Engineer: The target is thioredoxin: MVLAITDQTFEEEVLKSTQPVLVDLWAPWCGPCRMVGPIIESLSEKNKGKFKFCKLNVDENQRIASSYNIMSIPTLMFFKDSKVVDMVVGAVPEEALQQKIDSLLS

The starting antibody Fv, numbered sequentially along each chain, is: VH: EVQLVESGGGLVQPGRSLRLSCAASGFTFSKHIMHWVRQVPGKGLEWVSGISKGGLLIGYVKSVKGRFTISRDNAKNSLYLQMNSLRAEDTALYYCVKIYVEEDGHPFFDSWGQGTLVTVSS VL: DIQMTQSPSTLSASVGDRVTITCRASQSIINYLAWYQQKPGKAPKFLIYKASTLERGTPSRFSGSGDGTEFSLTISSLQPDDFATYYCLELFGLPSTFGQGTKVEIK

Analyst: Every structure and binding effect discussed here is computed, not measured.

Engineer: The first candidate pairs light-chain edits L:Phe92→Met and L:Leu94→Thr. The phenylalanine rests against the target's Gly31, Pro32 and Met35, and the leucine against its Trp29. What happens?

Analyst: The pair is predicted to be severely damaging, and no reliable pose emerges. Losing an aromatic face and some hydrophobic bulk may weaken the packing, but neither edit can be blamed alone.

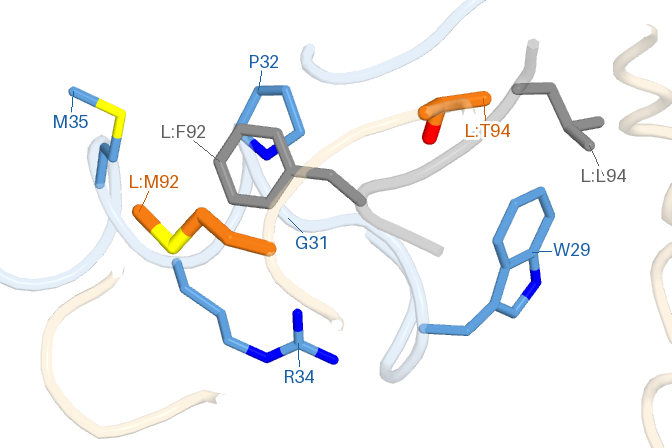
L:Phe92→Met and L:Leu94→Thr near target Trp29, Pro32 and Met35, with old side chains gray, new ones orange and target residues blue. Each close-up shows one of several predicted models, with close polar atoms joined by dashes; the discussion ignores those that don't recur across predictions.

Engineer: What about H:Lys53→Arg on the heavy chain? The lysine lies against target Asp59 and forms salt bridges with it and Glu60.

Analyst: That brings a large predicted loss, with the placement left uncertain. The positive charge survives, so perhaps arginine's broader tip fits this acidic patch poorly.

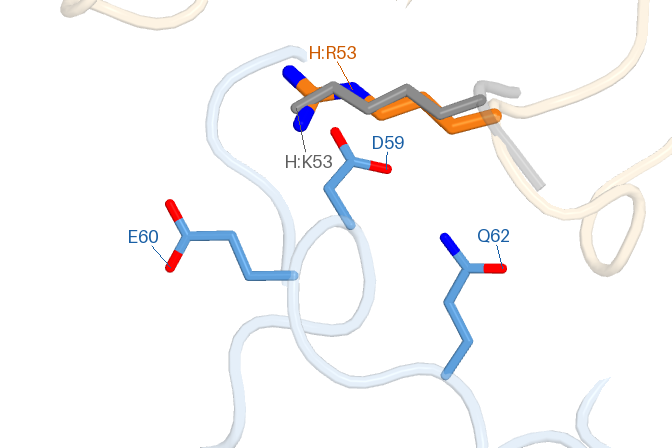
H:Lys53→Arg beside target Asp59 and Glu60.

Engineer: Next come H:His32→Ser and H:Ile33→Val. The histidine has no stable contact with the target, while the isoleucine leans on Trp29.

Analyst: Together they are predicted to be very damaging, and the complex cannot be modelled dependably. Valine may fall short of Trp29, or the histidine may support its loop.

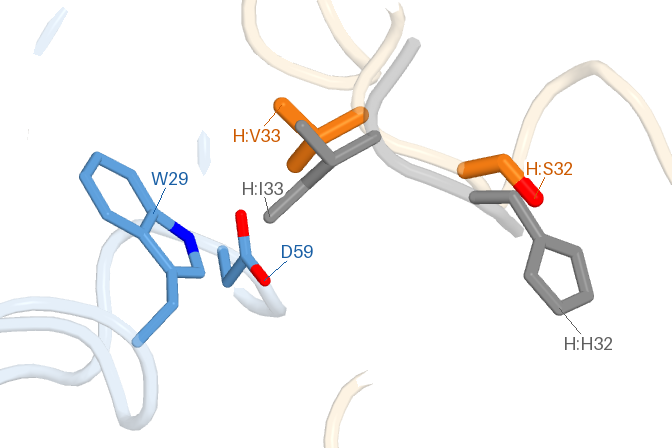
H:His32→Ser and H:Ile33→Val with target Trp29 and Asp59.

Engineer: How do L:Tyr32→Asn and L:Leu94→Ile fare? The old residues sit against target Gly31 and Trp29, respectively.

Analyst: They give a clear predicted loss. L:Ile94 still meets Trp29, and both L:Asn32 and the H:Gly105 backbone hydrogen-bond to target Arg34. However, H:Asp104 loses its backbone bond to Arg34, and H:Leu56 leaves target Ala65. The new bonds may not make up for those and the missing tyrosine ring.

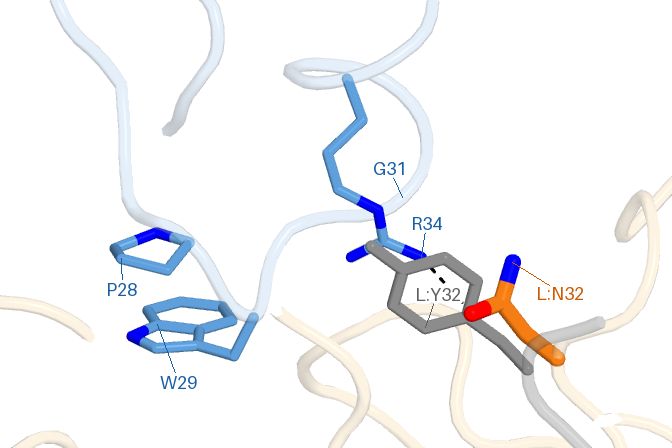
L:Tyr32→Asn with target Trp29, Gly31 and Arg34.

Engineer: Consider H:Gly55→Leu with L:Leu91→Ile. The glycine just grazes target Gln62, and the leucine only brushes Trp29.

Analyst: The predicted loss is large, with no trustworthy pose. Replacing glycine could strain CDR-H2, and branching nearer the backbone could disturb CDR-L3; the two effects cannot be separated.

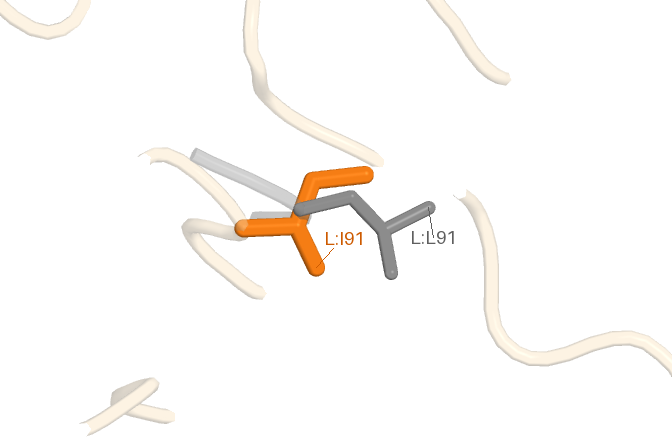
L:Leu91→Ile, with no target residue close enough to be drawn.

Engineer: And H:Gly54→Gln, at another glycine in faint contact with target Gln62?

Analyst: It is predicted to be highly damaging, leaving the binding arrangement unresolved. The loop may need glycine's backbone freedom to position the neighbouring H:Lys53.

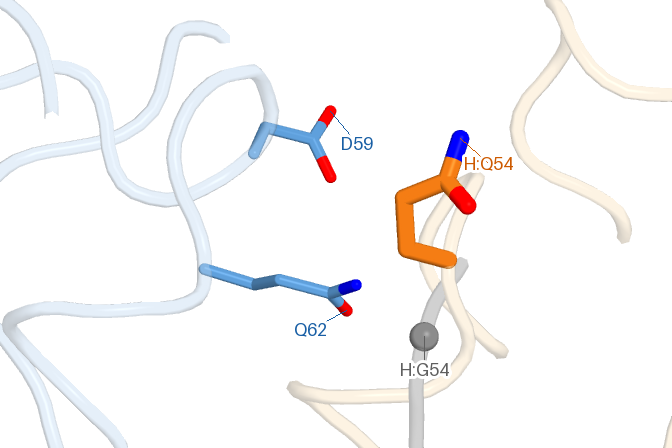
H:Gly54→Gln near target Asp59 and Gln62.

Engineer: H:Leu56 rests on Ala65 and Ser66 in a target helix. What does H:Leu56→Ser do?

Analyst: A large predicted loss follows, without a convincing pose. A short polar side chain probably cannot cover the helix surface as leucine does.

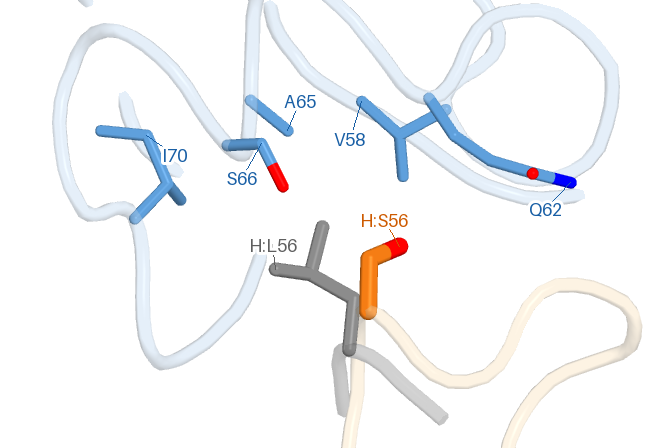
H:Leu56→Ser facing target Ala65 and Ser66.

Engineer: Suppose that helix contact gets H:Leu56→Asn, along with L:Leu94→Ile at Trp29.

Analyst: This candidate is predicted to be very damaging too, and its placement is unreliable. Asparagine is close to leucine in size, so alongside the serine result this suggests H:56 needs hydrophobicity, though the second edit clouds the comparison.

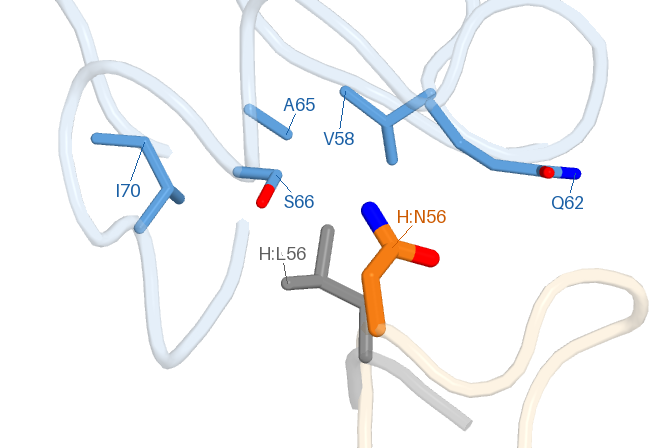
H:Leu56→Asn facing target Ala65 and Ser66.

Engineer: Now take H:Pro107→Trp and L:Tyr32→Thr. The proline touches target Trp29, and the tyrosine covers Gly31.

Analyst: They produce a heavy predicted loss and no credible complex. Tryptophan might crowd Trp29, threonine might leave Gly31 uncovered, or both.

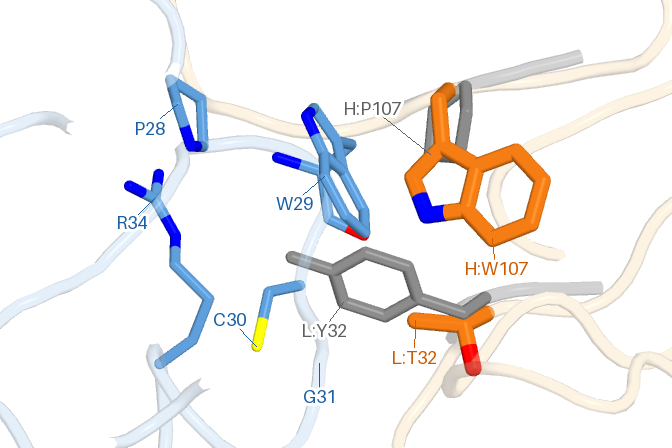
H:Pro107→Trp and L:Tyr32→Thr laid onto the baseline pose, near target Trp29 and Gly31.

Engineer: What of L:Phe92→Asp with L:Leu94→Ile? Those positions meet the target's Gly31, Pro32 and Met35 patch and its Trp29, respectively.

Analyst: The combination is predicted to be severely damaging, with no settled pose. Burying a charge on that nonpolar patch is a plausible cost, although aspartate is not tested alone.

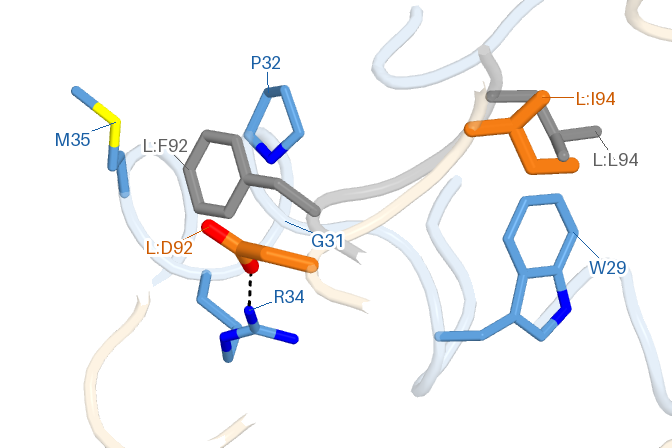
L:Phe92→Asp and L:Leu94→Ile with target Trp29, Gly31, Pro32 and Met35.

Engineer: How about L:Leu91→Phe by itself, where leucine makes only glancing contact with Trp29?

Analyst: The predicted loss is large. The ring finds no lasting target contact, the pose moves, and L:Ile30 comes away from target Met35. This position may help shape the antibody's own loops, a job that could depend on leucine's shape.

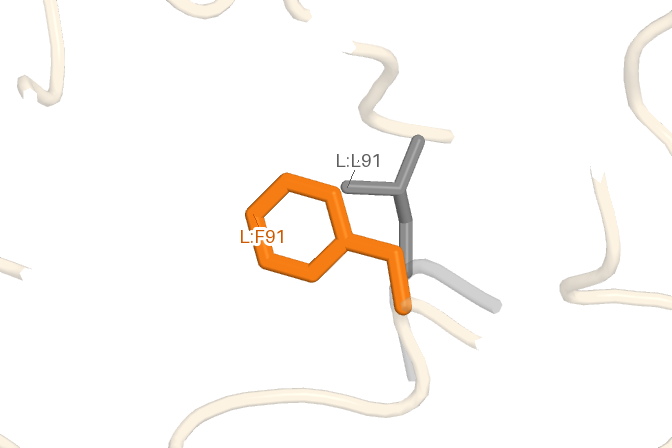
L:Leu91→Phe, with no target residue near enough to appear.

Engineer: H:His106 has no consistent contact with the target. What comes of H:His106→Tyr?

Analyst: It is predicted to be tolerated, with essentially no change. Tyrosine does not engage the target steadily either, which probably explains the indifference. The edit is not carried forward, so the starting design remains the baseline.

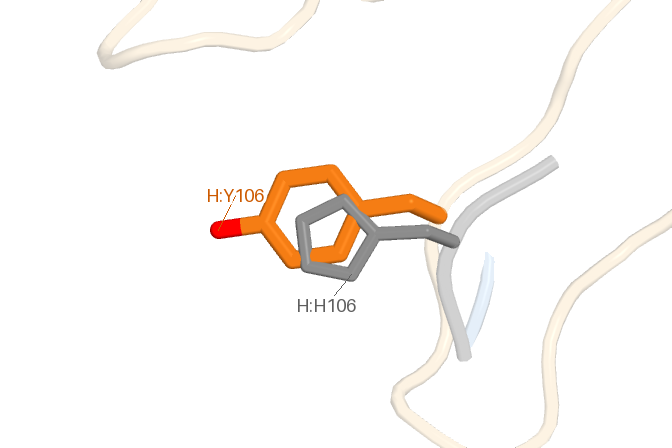
H:His106→Tyr, with no target residue within drawing range.

Engineer: Then there is L:Gly93→Ile, where glycine lightly touches target Trp29 and Gly31.

Analyst: That is a steep predicted loss, and the pose becomes uncertain. A bulky nonpolar side chain, branched next to the backbone, may be hard to accommodate here.

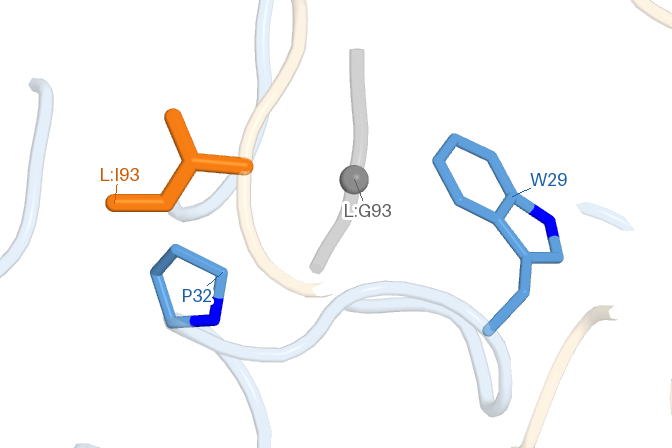
L:Gly93→Ile laid onto the baseline pose, beside target Trp29 and Pro32.

Engineer: And H:Gly105→Trp? This glycine skims target Pro28 and Trp29.

Analyst: It is predicted to be strongly damaging, with no dependable placement. There may be too little room for an indole ring, or CDR-H3 may rely on glycine's flexibility.

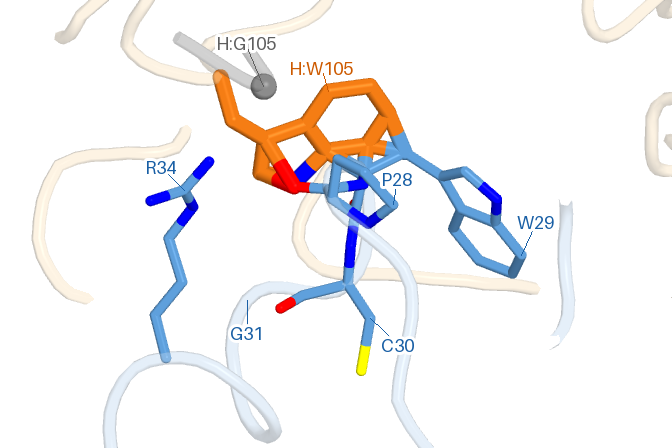
H:Gly105→Trp near target Pro28, Trp29 and Arg34.

Engineer: What about L:Ile30→Gly, where isoleucine presses on target Met35?

Analyst: It is predicted to be clearly advantageous and becomes the baseline. Glycine hardly reaches Met35, and H:Leu56 loses its contact with Ala65, so the contacts do not explain the gain. Relief of crowding or loop strain is one possibility.

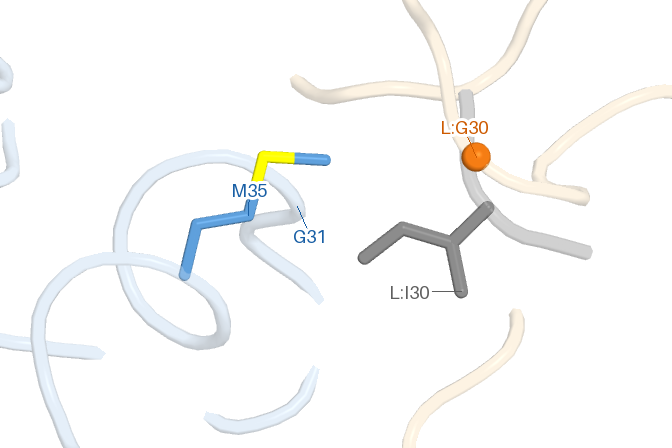
L:Ile30→Gly beside target Gly31 and Met35.

Engineer: On that baseline, consider L:Gly93→Asn with L:Leu94→Ile. The glycine brushes Trp29, and the leucine rests against it.

Analyst: The pair brings a clear predicted gain, and both edits are kept. L:Asn93 lies against target Pro32 and hydrogen-bonds to the backbone of target Ile73, while L:Ile94 maintains the Trp29 contact. H:Leu57 picks up target Met71, though H:Asp104 loses its backbone bond to Arg34.

Asparagine's amide can satisfy a backbone group, as isoleucine's side chain at L:93 cannot, which may explain the contrast. Still, neither edit is isolated, and L:Gly30 is now present too.

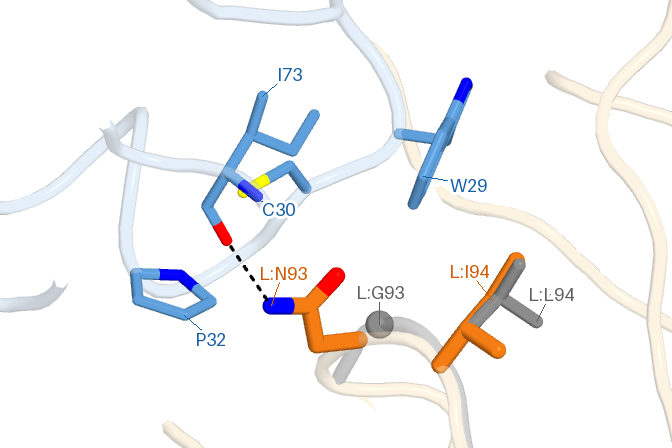
L:Gly93→Asn and L:Leu94→Ile with target Trp29, Pro32 and Ile73.

Engineer: Which design comes out best overall?

Analyst: The one carrying L:Ile30→Gly, L:Gly93→Asn and L:Leu94→Ile. It shows a large predicted gain over the start, and its interface is modelled with confidence. Its sequence is: VH: EVQLVESGGGLVQPGRSLRLSCAASGFTFSKHIMHWVRQVPGKGLEWVSGISKGGLLIGYVKSVKGRFTISRDNAKNSLYLQMNSLRAEDTALYYCVKIYVEEDGHPFFDSWGQGTLVTVSS VL: DIQMTQSPSTLSASVGDRVTITCRASQSIGNYLAWYQQKPGKAPKFLIYKASTLERGTPSRFSGSGDGTEFSLTISSLQPDDFATYYCLELFNIPSTFGQGTKVEIK

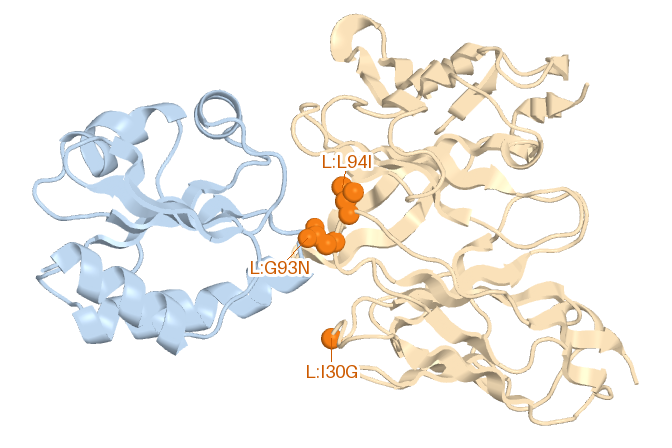
The whole final complex, with the target pale blue, the binder pale orange and side chains that differ from the start as orange spheres.

Engineer: So what does this target want from a binder?

Analyst: The predictions favor hydrophobic side chains around target Trp29, supplied by H:Ile33, H:Leu57, H:Val101 and L:Ile94, with H:Leu57 also reaching Met71, Ser72 and Ile73. They favor aromatic cover nearby: L:Tyr32 on Gly31, and L:Phe92 on Gly31, Pro32 and Met35, with a backbone-to-backbone hydrogen bond to Gly31. The evidence for those rings comes only from paired edits.

Elsewhere they favor lysine at H:53 for target Asp59 and Glu60, leucine at H:56 against Ser66, and glycine at L:30. Asparagine at L:93, in company with L:Ile94, provides a polar link to the Ile73 backbone.

They disfavor arginine at H:53, polar replacements at H:56, phenylalanine at L:91, isoleucine at L:93, and large side chains in place of H:Gly54 or H:Gly105. Several of those positions scarcely touch the target, so a faint contact is no sign that a residue is free to change.